# Fitting an antibody to a MoaD/ThiS family protein

How can an antibody cover a surface where oily and charged groups lie side by side? This site, on a MoaD/ThiS family protein from a Deltaproteobacteria bacterium, mixes methionine and leucine with lysine, arginine and glutamate, largely along strands. Burying hydrocarbon is favorable, but polar groups stripped of water need new partners.

Target sequence: MARVRVKLAGMIERRMVNQVYEEELEKELRLKELFERLDKKGGRSKRYFKQMLKLPIQPVLLINGEQSDLPEALEKVVKDGDEIALLMPMAGG

Starting antibody Fv: VH: QVQLKESGPGLVAPSQSLSITCTVSGFSPTGYETHWVRQPPGKGLEWLGIIIHSVVFPYDSALMSRLSISKDNSKSQVFLKMNSLQSTDTAMYYCASQDIFSPGTLDYWGQGTLVTVSA VL: DVLMTQTPLSLPVSLGDQASISCRSSQILLDDDGNSQLEWYLQKPGQSPKLLIYKVSNRASGVPDRFSGSGSGTDFTLKISGVEAEDLGVYYCFQDSAFPFTFGGGTQLEIK

The two are predicted to dock like this:
Amino acid sequence: MARVRVKLAGMIERRMVNQVYEEELEKELRLKELFERLDKKGGRSKRYFKQMLKLPIQPVLLINGEQSDLPEALEKVVKDGDEIALLMPMAGG
Amino acid sequence: QVQLKESGPGLVAPSQSLSITCTVSGFSPTGYETHWVRQPPGKGLEWLGIIIHSVVFPYDSALMSRLSISKDNSKSQVFLKMNSLQSTDTAMYYCASQDIFSPGTLDYWGQGTLVTVSA
Amino acid sequence: DVLMTQTPLSLPVSLGDQASISCRSSQILLDDDGNSQLEWYLQKPGQSPKLLIYKVSNRASGVPDRFSGSGSGTDFTLKISGVEAEDLGVYYCFQDSAFPFTFGGGTQLEIK
């Protein structure tokens, strides 16, 4: 049983996404599987994780406060207490 | 214990630029988000922008061309820069931060730094 | 931009009274998950603002239970049961549902 928190933030197709998820995982999941699970919870028509990972500007992935490389980090096994943030850089300012 | 402190120029001439530094302690270096908020003397609060890690999210459209937000994670410092200052930019400038996983918004505030735009 | 309209602008009360402050947004504040993104802050004279209520109705840590928030859609209310002297100051609502994030104009709670 693993308890994890996920932050998703960014502008995707002119839509602001700013969400925190708290999940209890009954089995080991890789990060990509966790993101797929979270996308299914979001009403299915709004696959935010899938969309953010496909953007030409690579999002920032933080695992326990440290930046991790995409796509390689998607294969990492999620551990109990992990804090994960996927952040879309924005053109702005 | 979380602490935020703003440091700014005080008095600035019109048409010049300001730079304000928010020094953040009590969070892990990358585990917080920071907002900038200003308050003209005797008036209400105005949100200016947010940075999460190194990612900046949209400002008010009226300010976008004059304002930038950046961060130095190694120093736990967040910066606000604003150019083309006018007297209407005179305000108390605050930084406010929260853990990026906090359900609340603007949890911790600095004491503010007054910037006066005057000839 | 989302306009946040607070009423009243000034609210004189006697200590021990109930106070009610209204905040109306120019558009619905729900995110895609159906959560309303509205907060309340108190700014006492000479101080920085302090978070009271987040996501409409959740009290921040250390906030007395005489403070309660309610509302949905575009209409939100902060209520204070049994106003105390430390409650005096300016109250702001804030939306973090749509960029740019915006504050209401403020409501000054003061003694009659």

Numbering is sequential along each chain. All structures and effects on binding are computed, not measured. Each candidate is built from and compared with the baseline, the best design so far.

## Heavy-chain glycine 31 to leucine; light-chain aspartate 33 to arginine

What follows from added bulk and a reversed charge?

Result: Predicted binding is stronger, and this becomes the baseline. Leu31 rests against target Gly65, where glycine had no stable contact. Arg33 grazes target Val20 and Tyr21 instead of Gln19. The new packing may help, though neither replacement is tested alone.

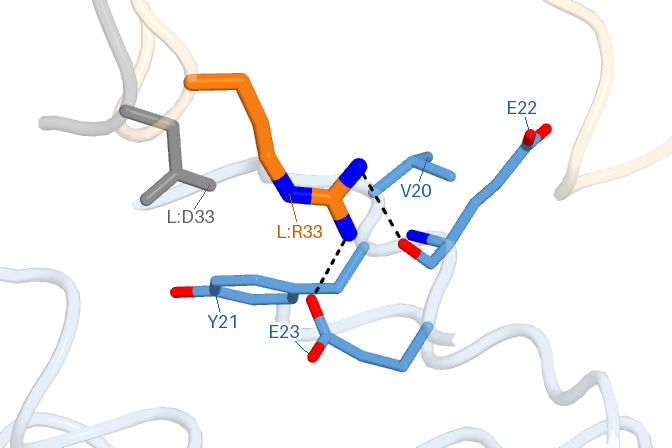
Light-chain aspartate 33 to arginine near target Val20 and Tyr21, with the old side chain gray, the new orange and the target blue. Here and below, any dashes link polar atoms that lie close in one sampled model; a bond that most other predictions lack is treated as absent in the text.

## Heavy-chain histidine 53 to phenylalanine and isoleucine 100 to valine; light-chain aspartate 32 to asparagine

Do similar shapes behave alike?

Result: The candidate is predicted to weaken binding. Yet Phe53 extends from target Leu62 to Ala85 and Leu87, Val100 gains a backbone hydrogen bond to target Lys7, and Asn32 bonds to target Tyr21. These contacts do not explain the decline.

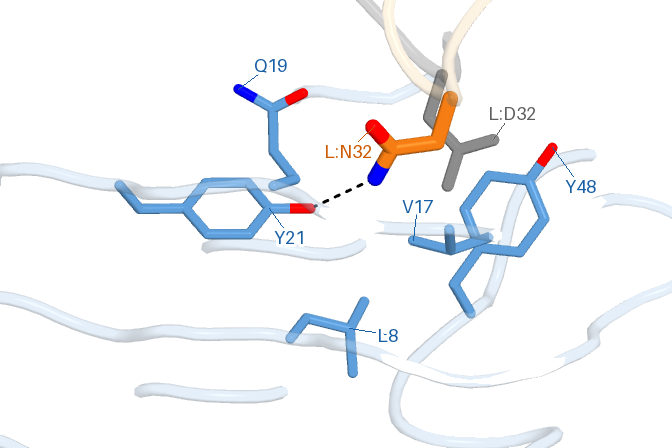
Light-chain aspartate 32 to asparagine, near target Gln19, Tyr21 and Tyr48.

## Heavy-chain phenylalanines 57 and 101 to leucine

Can branched hydrocarbons stand in for rings?

Result: Predicted binding is reduced. Leu57 keeps target Met16 but loses Ala9 and Gly10, while Leu101 loses target Val6. Broad rings probably cover these strands better.

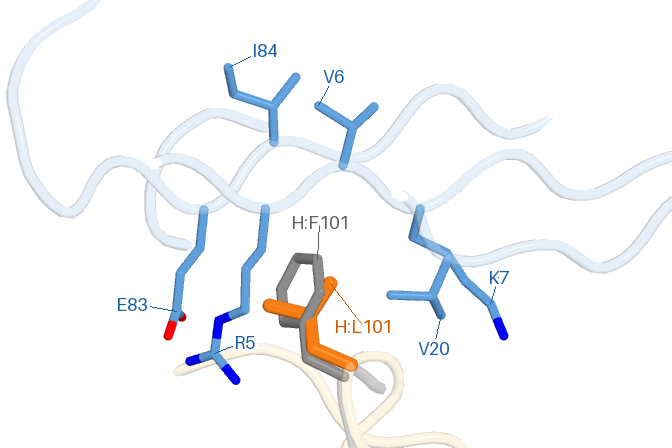
Heavy-chain phenylalanine 101 to leucine, beside target Arg5, Val6 and Lys7.

## Heavy-chain isoleucine 52 to threonine and proline 58 to leucine

How does a more polar, less constrained loop fare?

Result: The pair is predicted to be deleterious. Thr52 gives up isoleucine's contact with target Leu87, while Leu58, like proline, meets target Met90. The antibody also shifts, so lost packing and altered loop shape could both contribute.

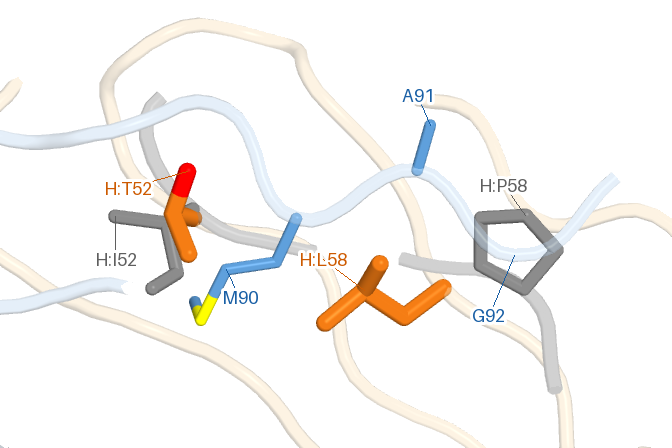
Heavy-chain proline 58 to leucine and isoleucine 52 to threonine, with target Met90, Ala91 and Gly92.

## Heavy-chain phenylalanine 101 to proline; light-chain arginine 33 to leucine

What happens when both side chains become aliphatic?

Result: Predicted binding is far weaker, and no reliable pose emerges. Baseline Phe101 lies across target Arg5, Val6, Lys7 and Glu83, whereas Arg33 only brushes the target. Losing the aromatic ring is therefore the likelier cause.

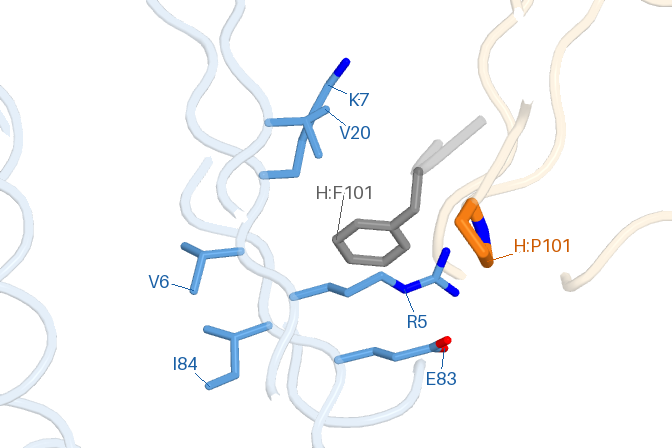
Heavy-chain phenylalanine 101 to proline, with target Arg5, Lys7 and Glu83.

## Heavy-chain serine 54 to threonine and phenylalanine 101 to proline

How does that proline do in different company?

Result: This candidate is predicted to weaken binding. In a shifted pose, Pro101 merely skims target Arg5 and Glu22, and position 54 still lacks a lasting contact. Proline has neither an aromatic face nor a backbone NH, which plausibly makes it a poor partner for this strand.

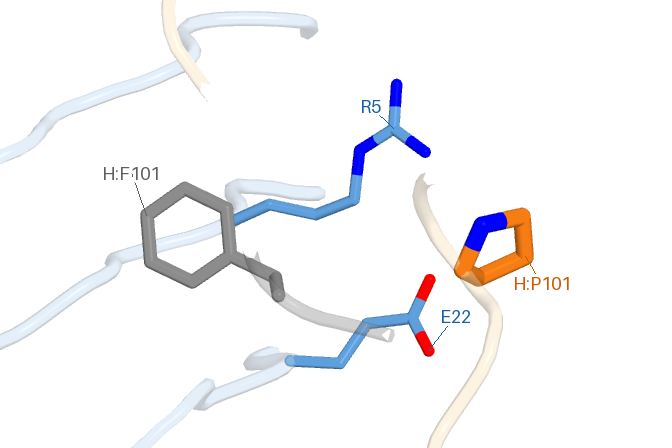
Heavy-chain phenylalanine 101 to proline, near target Arg5 and Glu22.

## Heavy-chain isoleucine 52 to glycine; light-chain aspartate 32 to tyrosine

What if one side chain disappears while another grows?

Result: Predicted binding is greatly reduced, with no trustworthy pose to inspect. In the baseline, Ile52 meets target Leu87 and Asp32 meets target Gln19. Glycine might leave a cavity, or tyrosine might crowd its neighbors.

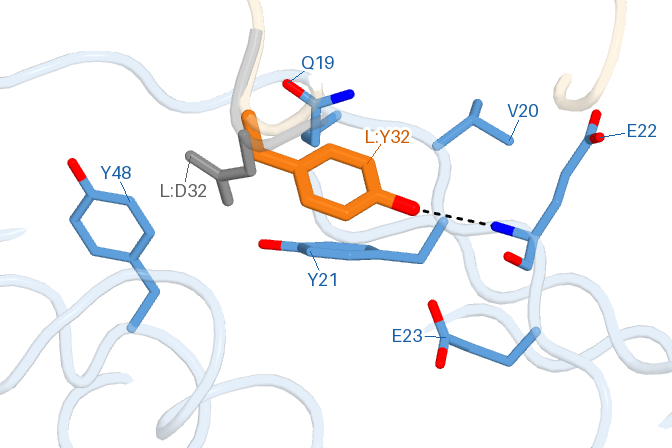
Light-chain aspartate 32 to tyrosine, with target Gln19, Tyr21 and Tyr48.

## Heavy-chain isoleucine 100 to leucine; light-chain phenylalanine 101 to tyrosine

Do a moved branch and an added hydroxyl matter?

Result: The pair is predicted to strengthen binding and is carried forward. Leu100 turns a glancing contact with target Lys7 into packing and a backbone hydrogen bond. Neighboring heavy-chain Phe101 gains a backbone bond to target Arg5 and contact with Ile84. Light-chain position 101 still only grazes target Asn18, suggesting that leucine seats the heavy-chain loop better.

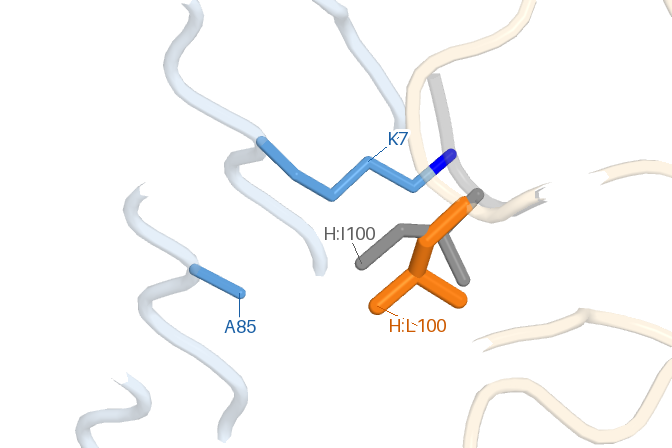
Heavy-chain isoleucine 100 to leucine, beside target Lys7 and Ala85.

## Heavy-chain glutamate 33 to leucine and phenylalanine 101 to tyrosine

What comes of removing a charge and adding polarity elsewhere?

Result: Predicted binding is weaker. Leu33 cannot keep glutamate's salt bridge to target Lys7. Tyr101 bonds to the backbone of target Ile84 but loses Val6, Ala85 and the backbone bond to Arg5, and the pose moves. Leaving the lysine without its countercharge may be costly.

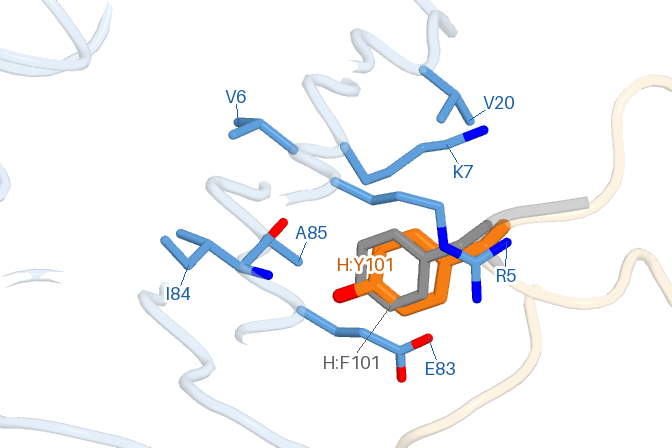
Heavy-chain phenylalanine 101 to tyrosine, with target Arg5, Lys7 and Ile84.

## Heavy-chain phenylalanine 57 to tyrosine; light-chain glutamine 37 to leucine

What if one chain gains a hydroxyl and the other loses an amide?

Result: The replacements are predicted to be beneficial, and both join the baseline. Tyr57 retains the ring's contacts with target Ala9, Gly10 and Met16 and adds a hydrogen bond to the Met88 backbone. Neither residue at light-chain position 37 steadily touches the target, though an indirect contribution remains possible.

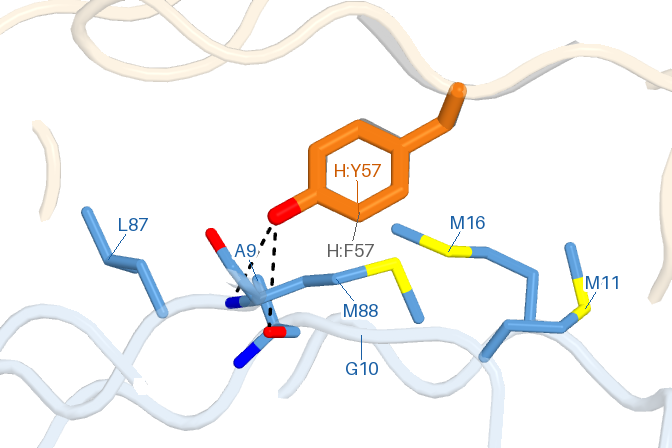
Heavy-chain phenylalanine 57 to tyrosine, near target Gly10, Met16 and Met88.

## Heavy-chain tyrosine 57 to phenylalanine; light-chain aspartate 31 to valine

How does the interface respond to shedding two polar groups?

Result: Predicted binding is much weaker. Phe57 keeps its packing but loses the bond to target Met88. Val31 loses aspartate's faint contact with target Gln19, and neighboring light-chain Asp32 loses hydrogen bonds to target Gln19 and Tyr21. Asp31 may therefore help position its loop.

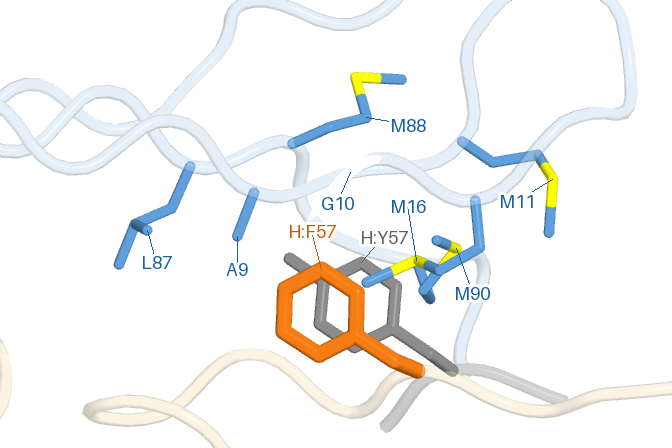
Heavy-chain tyrosine 57 to phenylalanine, with target Met16, Met88 and Met90.

## Heavy-chain valine 55 and tyrosine 57 to isoleucine

Do two isoleucines suit this methionine-rich patch?

Result: Together they are predicted to be deleterious. Ile55 adds target Leu87, Met88 and Pro89 to its Met90 contact, but Ile57 holds only target Met16, losing Ala9, Gly10 and the hydrogen bond. Extra packing nearby apparently cannot make up for the tyrosine.

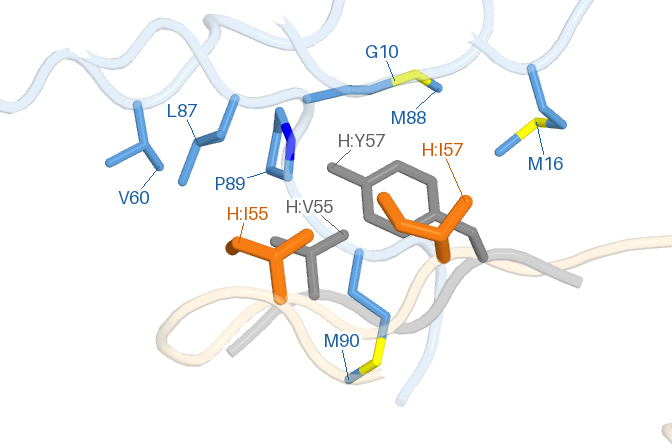
Heavy-chain valine 55 and tyrosine 57 to isoleucine, near target Met16, Leu87 and Met90.

## Heavy-chain threonine 30 to isoleucine and isoleucine 52 to valine

What does redistributing hydrocarbon between loops do?

Result: Predicted binding is reduced. Ile30 loses threonine's slight touch on target Gly65, and the shorter Val52 hardly reaches target Ala9, against which isoleucine packed. Position 52 seems to need isoleucine's bulk, although it never changes alone.

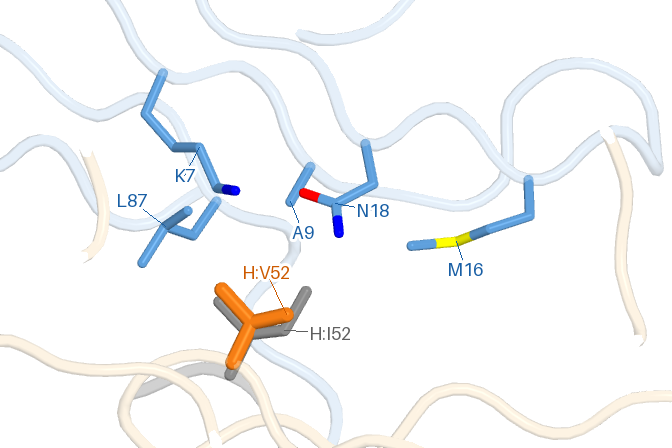
Heavy-chain isoleucine 52 to valine, with target Ala9 and Leu87.

## Heavy-chain glycine 104 to proline; light-chain leucine 30 to valine and serine 97 to phenylalanine

Do positions with little target contact make a difference?

Result: Predicted binding is improved, and all three replacements enter the baseline. Pro104 settles against target Asn18 and Val20, and may stiffen its loop. Phe97 lies against target Arg15, whereas serine only brushed Met16. Val30, like leucine, makes no stable contact. The wider footprint plausibly helps, but the credit cannot be divided.

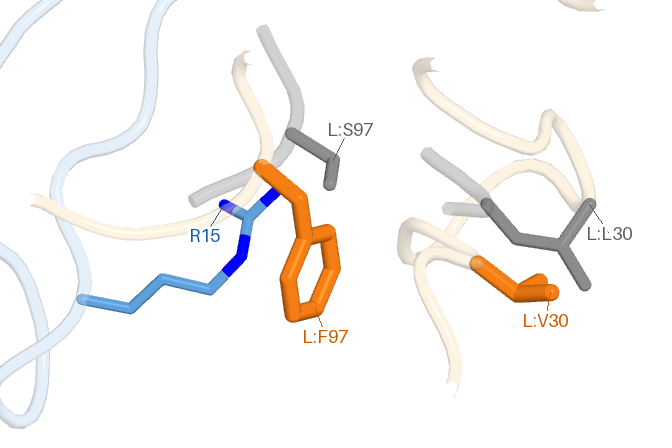
Light-chain serine 97 to phenylalanine and leucine 30 to valine, with target Arg15.

## Heavy-chain tyrosine 57 to phenylalanine and serine 102 to alanine

What are these two hydroxyls worth?

Result: Predicted binding is essentially unchanged, and the baseline stays. Phe57 loses the bond to target Met88 but keeps Gly10 and Met16 and adds Ala9. Position 102 still skims target Arg5 and Val20. Tyrosine's hydroxyl appears dispensable here, suggesting that light-chain aspartate 31 to valine drove the large loss in the earlier pairing.

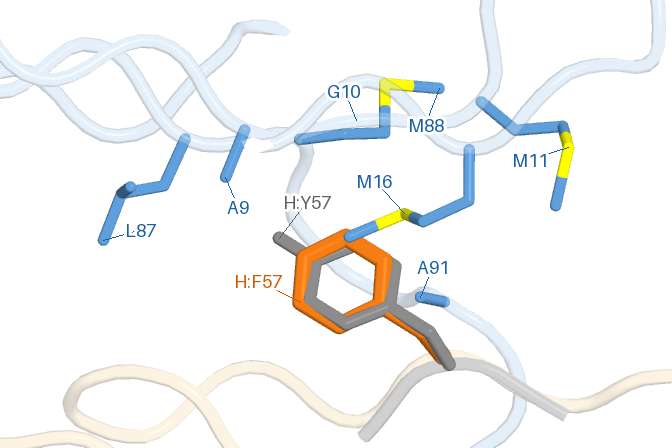
Heavy-chain tyrosine 57 to phenylalanine, beside target Ala9, Gly10 and Met16.

## Heavy-chain proline 58 to asparagine, leucine 100 to alanine and phenylalanine 101 to asparagine

Can smaller or polar residues serve here?

Result: The candidate is predicted to be strongly deleterious, and its pose is uncertain. It removes side chains that covered target Met90, Lys7 and the surface around Arg5 and Ile84, probably sacrificing too much packing.

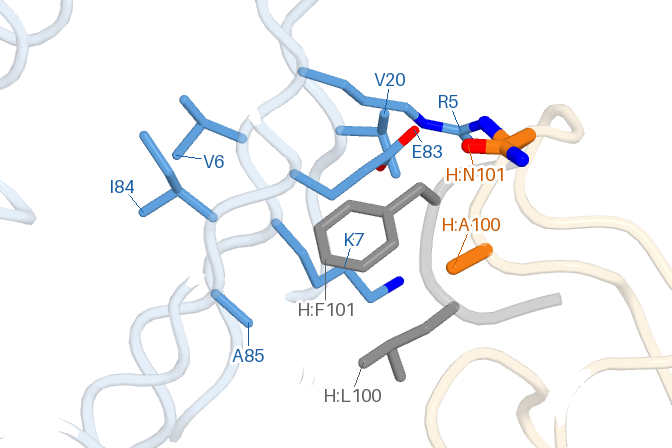
Heavy-chain leucine 100 to alanine and phenylalanine 101 to asparagine, with target Arg5, Lys7 and Ile84.

## What this target wants

The best design is the baseline that introduces heavy-chain Pro104 with light-chain Val30 and Phe97. It inherits heavy-chain Leu31, Tyr57 and Leu100 and light-chain Arg33, Leu37 and Tyr101. Its interface is confidently modelled, and its predicted binding is far stronger than the starting design's.

Final sequence: VH: QVQLKESGPGLVAPSQSLSITCTVSGFSPTLYETHWVRQPPGKGLEWLGIIIHSVVYPYDSALMSRLSISKDNSKSQVFLKMNSLQSTDTAMYYCASQDLFSPPTLDYWGQGTLVTVSA VL: DVLMTQTPLSLPVSLGDQASISCRSSQILVDDRGNSLLEWYLQKPGQSPKLLIYKVSNRASGVPDRFSGSGSGTDFTLKISGVEAEDLGVYYCFQDFAFPYTFGGGTQLEIK

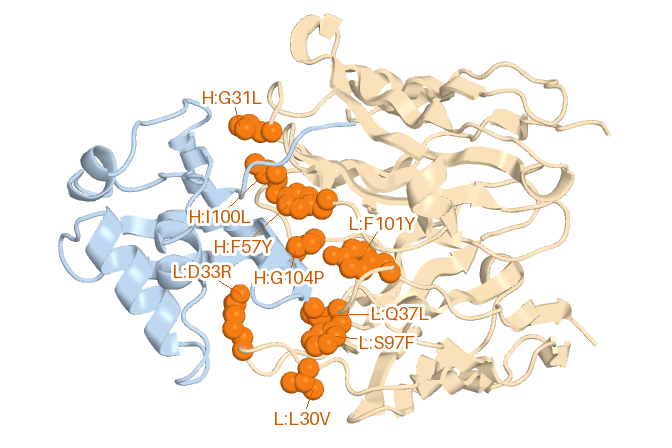
The final complex, with the target pale blue, the antibody pale orange and changed side chains as orange spheres.

Because replacements come in groups, individual preferences are inferred. On the heavy chain, the predictions favor Leu100 and Phe101 for packing and backbone bonds along target Arg5 to Lys7, with acidic Glu33 pairing with that lysine. They also favor an aromatic ring at heavy-chain position 57, over target Gly10 and Met16, and isoleucine's bulk at heavy-chain position 52.

Around this core, they favor hydrophobic contacts from heavy-chain Leu31 and Pro104 and light-chain Phe97, with polar light-chain Asp31, Asp32 and Arg33 near target Gln19 to Tyr21. They disfavor removing either heavy-chain aromatic ring, shrinking Ile52, breaking the salt bridge or making those aspartates hydrophobic.